The target is a cyclic nucleotide-binding domain-containing protein from Alphaproteobacteria.

Target sequence: MKLPLPVDQFIRHQPRLVISQGLPVISAGIATDQAYYLMSGKAKDISASRVKKAFDAGDMISFVAFLALDSYATDVIAKTRCEVLAIPRHVIEDQWGSEDIASWVFACSMASDVVKKQNPTMVDYVK

Starting nanobody, numbered sequentially along the chain: QVQLQESGGGLVQPGGSLRLSCAASGRISSTYLMSWFRQAPGKEREFVATARWSGDNTFYADSVQGRFTVSRDNAKNTVYLQMNSLKPEDTAVYYCAIHDVRYPSEEYAYWGQGTQVTVSS

Predicted complex (target, then binder):
């Protein structure tokens, strides 16, 4: 899922992480305190019990889970060496929510519906 | 707090098979991700395969996909790497490593000593 705001508004001030091939970018059970933007490389959701998804440069990694859940539900592994931006939740909420609250509320509602339909066992964990 | 010991390396002909073992001493958490890496002489260490200690999540480097399989025996605190259809380019020292997925990090917390695999006629 691509970020609805220009990513360049965040790039200069966000931590950059380098993730070696085979290491996690996102792990199940980790709080959704940060969103992750893939600057370079490829990543893959490797959960056997969930819809598998590949990520390329320019993608927000597991952003539906970030919007809908308190904790990430799947493991996303660097398929190649990756560079990612770790964007704190409050930065996303302040930038998006302050500029277009209706769009923000709609995005969160849609993310919750996606999680409920794709993962019925996750209904109790949706915000 | 975890010590790792690899075993099962050796000399094998091209097309042959080997099974490597990585025995862990100490407590193994369900949040651990156990991986295999290899290093050939004069080359950088490269990723081979990874598996979550708990659950069925696995991931393989493209160069070994379909030929290598990771498995585990929780009762023995051991991870295995089944290597089939071995090629000369698979010749390397193979290392196992553990990373706790709860912490973002580029480095594995614990490494084994390595076991030599040589594929030659």
């Amino acid at each position: 899922m691509k970020l609805p705001l220009p990513v360049d508004q965040f790039i200069r001030h966000q931590p950059r992480l380098v993730i070696s091939q085979g290491l996690p970018v996102i792990s199940a059970g980790i709080a959704t305190d940060q969103a992750y933007y893939l600057m370079s490389g490829k990543a893959k959701d490797i959960s056997a019990s969930r819809v598998k998804k590949a990520f390329d440069a320019g993608d927000m990694i597991s952003f539906v889970a970030f919007l809908a859940l308190d904790s990430y539900a799947t493991d996303v592994i660097a398929k190649t060496r990756c560079e990612v931006l770790a964007i704190p939740r409050h930065v996303i909420e302040d930038q998006w929510g302050s500029e277009d609250i209706a769009s923000w509320v709609f995005a969160c509602s849609m993310a919750s519906d996606v999680v409920k339909k794709q993962n019925p066992t996750m209904v109790d964990y949706v915000k | 707090q975890v010590q790792l010991q690899e075993s099962g390396g050796g000399l094998v002909q091209p097309g042959g098979s080997l099974r490597l073992s990585c025995a862990a001493s100490g407590r193994i958490s369900s949040t651990y991700l156990m991986s295999w890496f290899r290093q050939a002489p004069g080359k950088e260490r490269e990723f081979v395969a990874t598996a979550r200690w708990s659950g069925d999540n696995t991931f393989y480097a493209d160069s070994v996909q379909g030929r290598f399989t990771v498995s585990r025996d929780n009762a023995k605190n051991t991870v295995y790497l089944q290597m089939n259809s071995l090629k000369p380019e698979d010749t390397a020292v193979y290392y196992c490593a553990i990373h706790d997925v709860r912490y973002p990090s580029e480095e594995y917390a614990y490494w084994g000593q390595g076991t030599q695999v040589t594929v030659s006629s």

Every structure and binding effect described here is a computational prediction, and none has been measured.

The first design makes two mutations in the binder, L33→I in CDR1 and R52→M in CDR2. L33 only grazes the target's G22, P24 and I77, while R52 forms a salt bridge with the target's D75. The pair is predicted to bind better than the start and becomes the running best. I33 rests against P24, and M52 lies along D75 and I77. The binder's T50 and E106 gain hydrogen bonds to the target backbone, though H99 and V101 each give up a contact. Nonpolar packing may be worth more here than an exposed ion pair, but the two mutations share the credit.

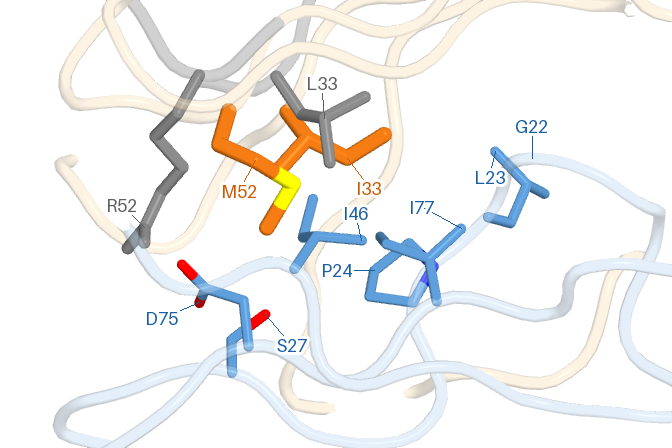
L33→I and R52→M near the target's P24, D75 and I77, with old side chains in gray, new ones in orange and target residues in blue. These views use one predicted model apiece and draw its polar contacts as dashes; the text counts only contacts that most of the models share.

In CDR3, E106→W replaces a glutamate that packs against and pairs backbones with the target's V18, hydrogen-bonds to S20 and forms a salt bridge with R81. Predicted binding is essentially unchanged, and the glutamate stays. The tryptophan covers the target's L17 and I19, and its backbone pairs with S20 instead. The added hydrophobic contact seems roughly to repay the lost polar interactions.

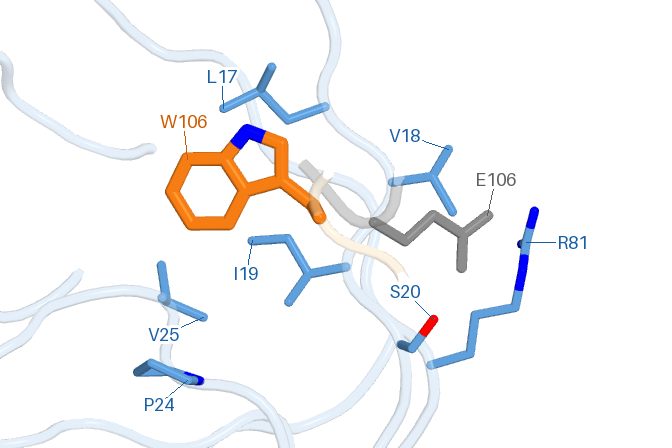
E106→W beside the target's L17, V18, I19, S20 and R81.

S105→G removes the neighboring CDR3 side chain, which makes only glancing contact with the target's L17 and V18. This design scores level with the running best and is not adopted. Glycine skims the target's V18 and I19, suggesting that the serine side chain contributes little.

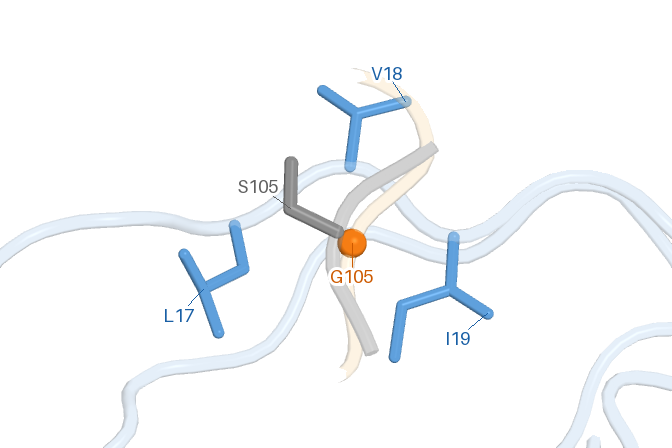
S105→G next to the target's L17, V18 and I19.

T58→M alters a CDR2 residue that just brushes the target's I46. By the model, the design is about as likely to bind as the running best, so threonine remains. Methionine finds no lasting partner, and its extra nonpolar surface presumably goes unused.

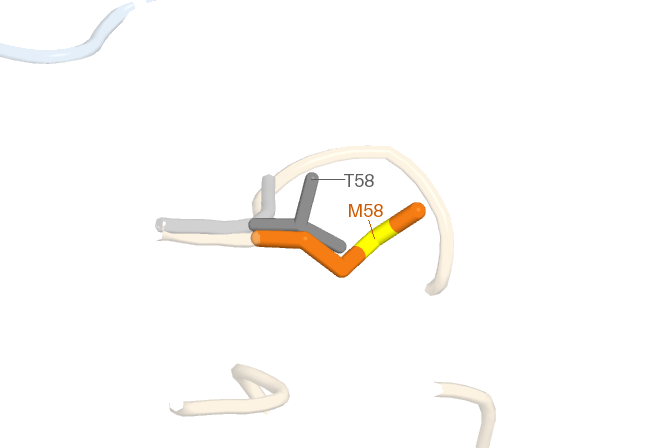
T58→M, with no target residue close enough to be drawn.

S35→H puts a ring in place of a small CDR1 side chain at the fringe of the target's L23. The mutation is predicted to destabilize the complex severely and is discarded. Histidine does pack against L23, so the contacts alone do not explain the loss. Position 35 usually lies close to a nanobody's core, where there may be little room for a bulky polar group.

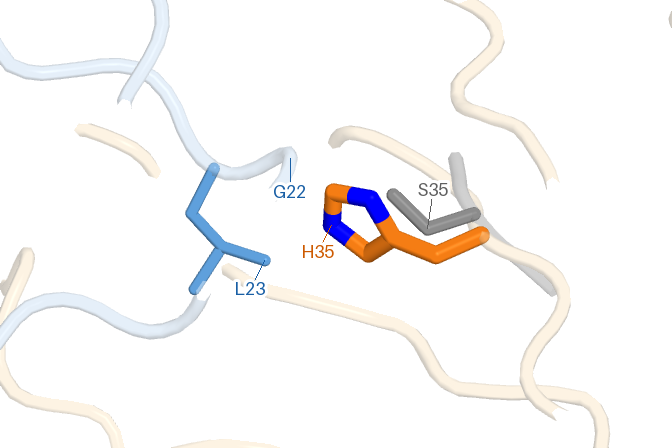
S35→H near the target's G22 and L23.

F59→Y adds a hydroxyl to the CDR2 ring that sits against the target's G22, I46, I77 and K79. The design is predicted to bind better and takes over as the running best. Tyrosine keeps G22, I46 and I77 but leaves K79, and the binder's framework residue F37 meets the target's S20. No new hydrogen bond accounts for the gain. The hydroxyl may simply suit the ring's partly exposed setting.

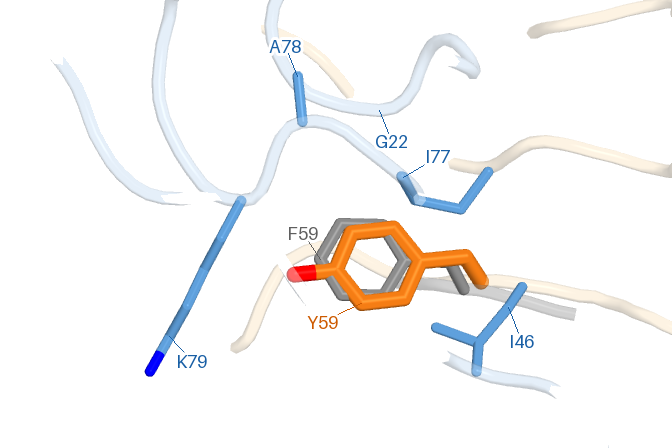
F59→Y among the target's G22, I46, I77 and K79.

The next design combines V101→T and P104→Q in CDR3. V101 touches the target's P24, S27 and I30, and P104 lies against its L17 and I19. The result scores far below the running best, and neither mutation is kept. Threonine retains only P24, while glutamine trades the nonpolar contacts for a hydrogen bond to the backbone of the target's V25. The binder shifts on the target, and its I33, F37 and T50 lose contacts as others form. Added polarity on a hydrophobic patch, or a looser loop without proline, could be responsible.

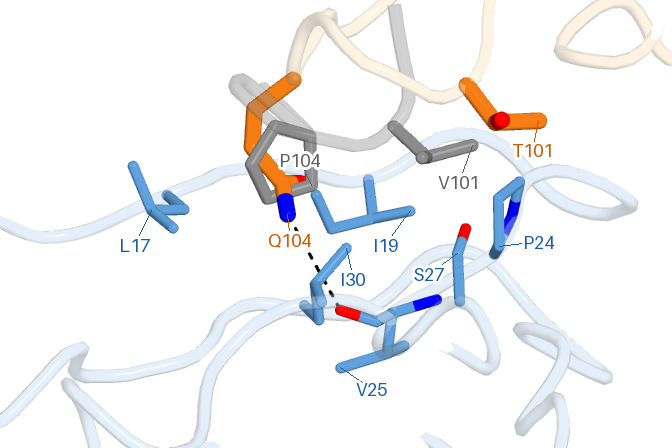
V101→T and P104→Q with the target's L17, I19, P24, V25, S27 and I30.

I33→W in CDR1 is paired with H99→L in CDR3, at residues that contact the target's P24 and L23, respectively. Together they are predicted to diminish binding and are set aside. Tryptophan spreads over the target's P24, I46, D75 and I77 and hydrogen-bonds to S27, while leucine touches both L23 and P24. However, the binder's T50 loses its hydrogen bond to the target's G22 backbone, and E106 loses its salt bridge to R81. The new side chains may gain contact at the expense of the surrounding fit.

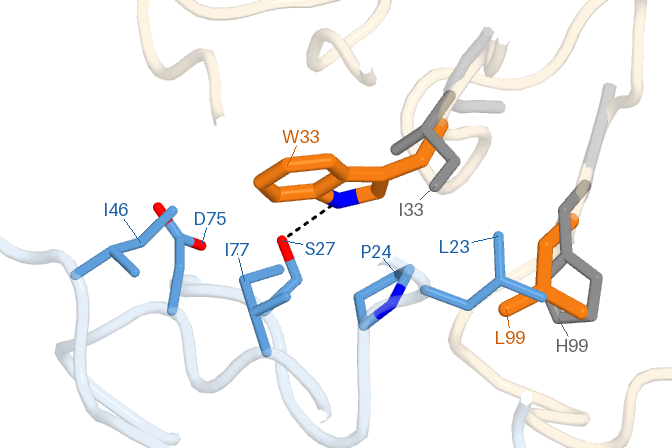
I33→W and H99→L around the target's L23, P24, S27, D75 and I77.

I33→L and M52→R restore two starting residues to the binder. In the running best, I33 meets the target's P24, and M52 meets P24 and D75. The reversion is less likely to bind, by the model, so isoleucine and methionine stay. Leucine still touches P24, and arginine recovers the D75 salt bridge and adds a hydrogen bond to the backbone of the target's A28. Yet the binder again loses the T50 bond to G22 and the E106 bridge to R81. As in the first design, the I33 and M52 pair appears to support a better fit beyond its own contacts.

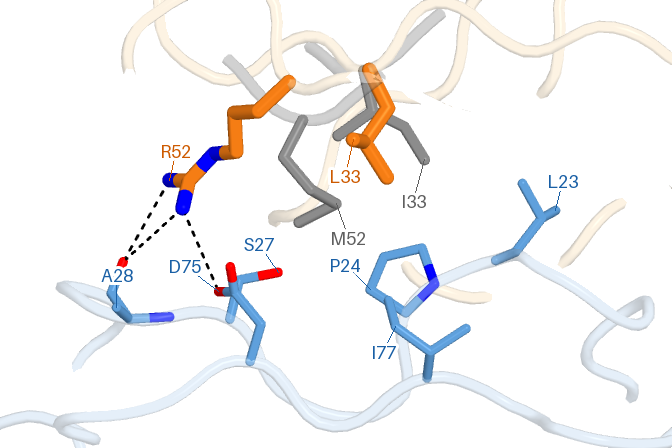
I33→L and M52→R near the target's P24, A28, D75 and I77.

V101→W and P104→Y bring aromatic rings into CDR3, where valine contacts the target's P24, S27 and I30 and proline contacts L17 and I19. This design is predicted to bind much worse and is dropped. Tryptophan holds only S27. Tyrosine keeps L17 and I19 and hydrogen-bonds to the backbone of the target's V18, but the binder's E106 no longer pairs with that backbone. The loop probably cannot take these replacements and still lie in the same way.

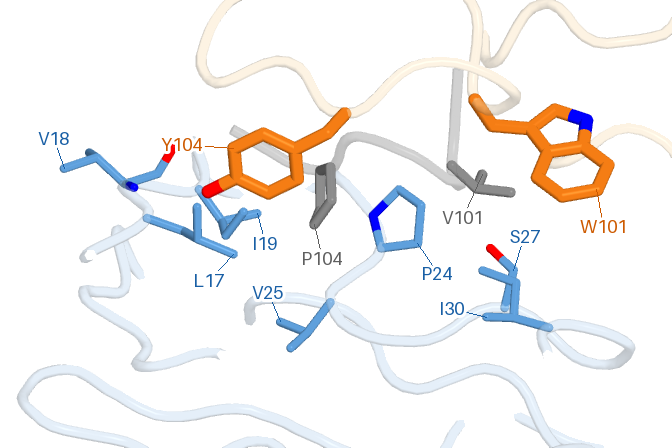
V101→W and P104→Y beside the target's L17, V18, I19, S27 and I30.

S35→T adds a methyl group to the CDR1 serine that lightly touches the target's L23. The design scores below the running best, and serine is retained. Threonine packs against L23, just as histidine does. A plain loss with threonine and a large one with histidine suggest a tight site where the penalty grows with size.

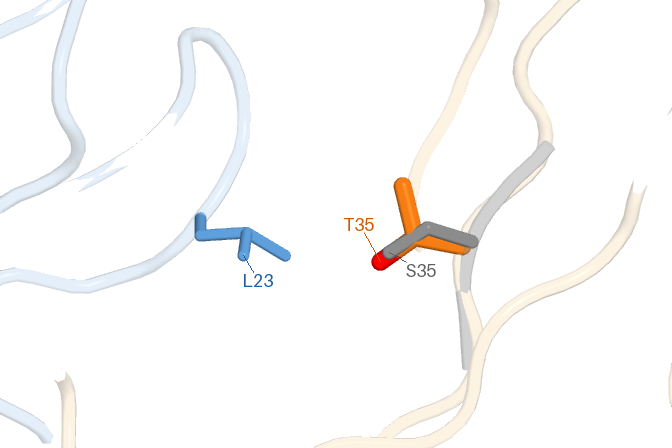
S35→T next to the target's L23.

Another design joins S35→T with S105→H in CDR3. S35 is at the edge of the target's L23, and S105 now rests on its L17. The combination is predicted to destabilize the complex and is not carried forward. Threonine again meets L23, while histidine contacts L17 and V18 and hydrogen-bonds to the V18 backbone. The binder's F37 loses the target's S20, and T50 loses its bond to G22. Since S35→T is unfavorable alone, histidine cannot be assigned the blame, though it does not rescue the design.

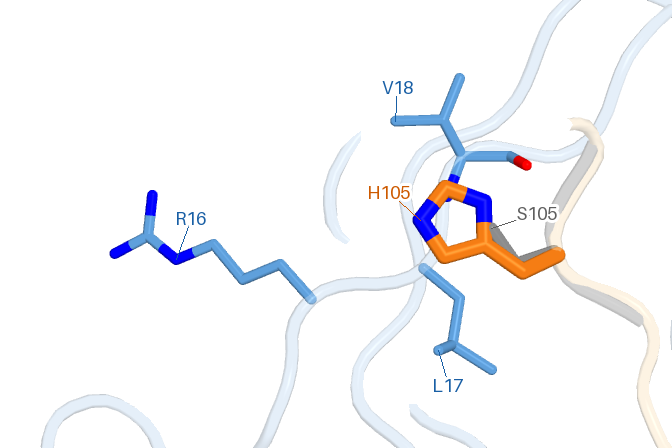
S105→H near the target's R16, L17 and V18.

S54→F changes a CDR2 serine that is only marginally in contact with the target's D75. The mutation is predicted to diminish binding, so the running best stands. Phenylalanine makes no stable contact with the target. It may leave a hydrophobic ring exposed to solvent or disturb the CDR2 turn, but the contacts do not settle the cause.

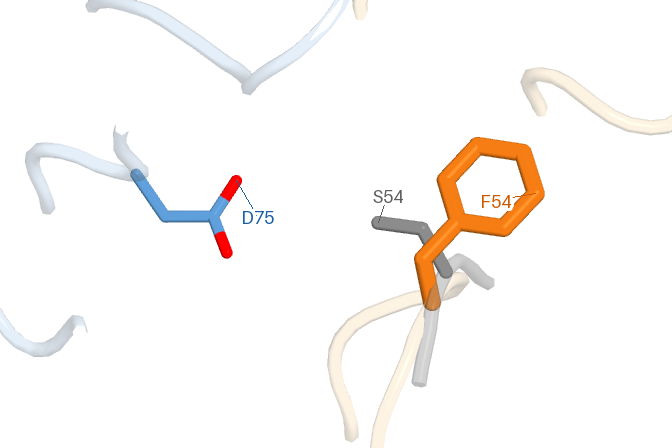
S54→F near the target's D75.

A109→L lengthens a CDR3 side chain that has no persistent contact with the target. The change is predicted to boost binding, and this design becomes the running best. Leucine reaches the target's L23, and the binder's T50 now packs against that residue too. L23 seems to offer uncovered nonpolar surface that position 109 has room to reach, whereas position 35 does not.

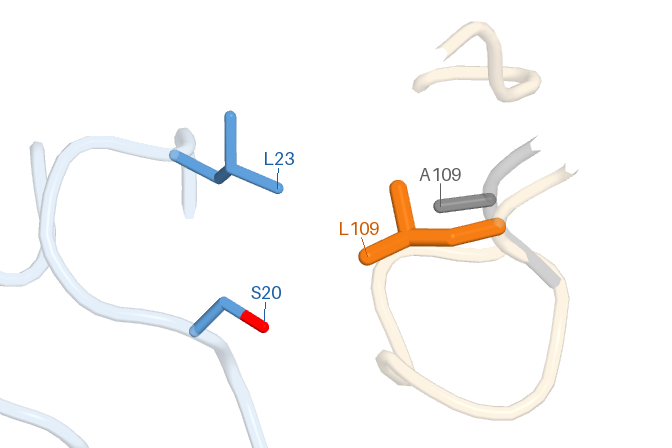
A109→L beside the target's S20 and L23.

P104→Y is then made alone, replacing the CDR3 proline that lies against the target's I19. The design is far less likely to bind, by the model, and proline stays. Tyrosine contacts the target's L17 and Y36 and hydrogen-bonds to Y36, but it leaves I19. The binder's F37 loses S20 and L23, and T50 also loses L23. This mutation is therefore enough to cause a large predicted loss, and all the replacements at 104 are consistent with proline holding CDR3 in a favorable shape.

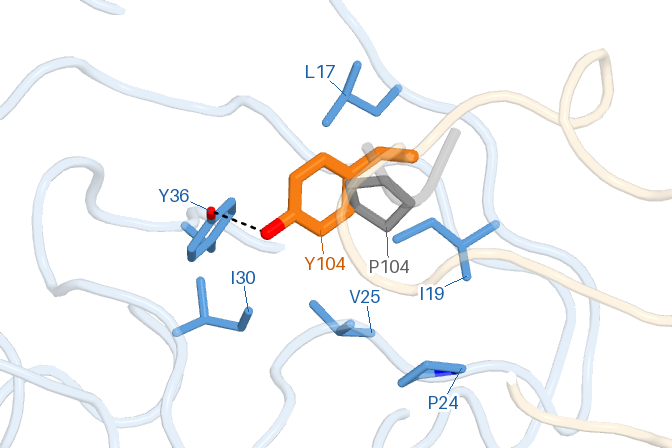
P104→Y among the target's L17, I19 and Y36.

Y59→F in CDR2 comes together with R102→Y in CDR3. Y59 contacts the target's G22, K44, I46 and I77, while R102 scarcely reaches its I30. The design scores about the same as the running best, which is kept. Phenylalanine retains only G22 and I77. The new tyrosine packs against I30, while the binder's W53 loses that contact. A gain at 102 could be offsetting a loss at 59, but the pair leaves this unresolved.

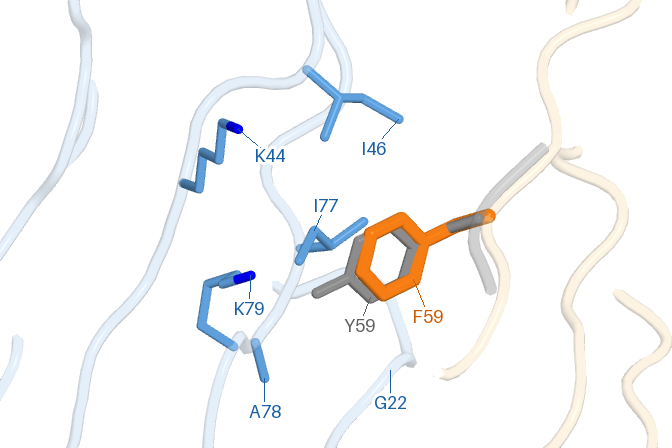
Y59→F with the target's G22, K44, I46 and I77.

The best design overall carries L33→I, R52→M, F59→Y and A109→L. It is predicted to bind far better than the start, although confidence in its modelled interface is only moderate.

Final nanobody: QVQLQESGGGLVQPGGSLRLSCAASGRISSTYIMSWFRQAPGKEREFVATAMWSGDNTYYADSVQGRFTVSRDNAKNTVYLQMNSLKPEDTAVYYCAIHDVRYPSEEYLYWGQGTQVTVSS

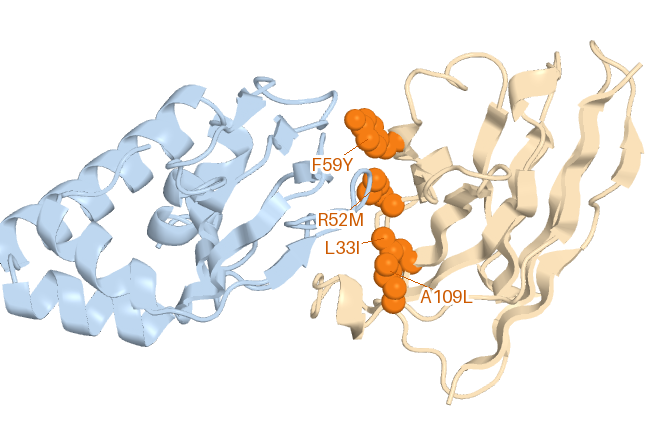
The whole final complex, with the target in pale blue, the binder in pale orange and side chains that differ from the start as orange spheres.

On this target, the predictions favor close, largely nonpolar packing around the G22–P24 loop. The target's L23 is enclosed by the binder's F37, T50, H99 and L109, with leucine preferred to alanine at 109, and the binder's F47 covers the target's Q21 and G22. Isoleucine at binder position 33 and methionine at 52 are favored as a pair, against the target's P24 and its D75 and I77. Position 59 suits an aromatic ring over the target's I46 and I77, with tyrosine preferred in the single substitution.

The favored CDR3 keeps proline at 104 against the target's I19, and valine at 101 against S27 and I30, although valine is never replaced alone. Polar links run from the binder's T50 to the target's G22 backbone, from N57 to D75, and from E106 to V18, S20 and R81. The T50 bond is missing in several poorer designs and appears worth preserving, while 106 also accepts tryptophan and 105 accepts glycine.

The predictions argue against enlarging the binder's S35, replacing P104, placing a large hydrophobic ring at 54, or combining tryptophan at 33 with leucine at 99. Extra contacts, even a salt bridge to the target's D75, are not enough on their own: the favored side chains add packing while preserving the fit around the target's G22 and L23.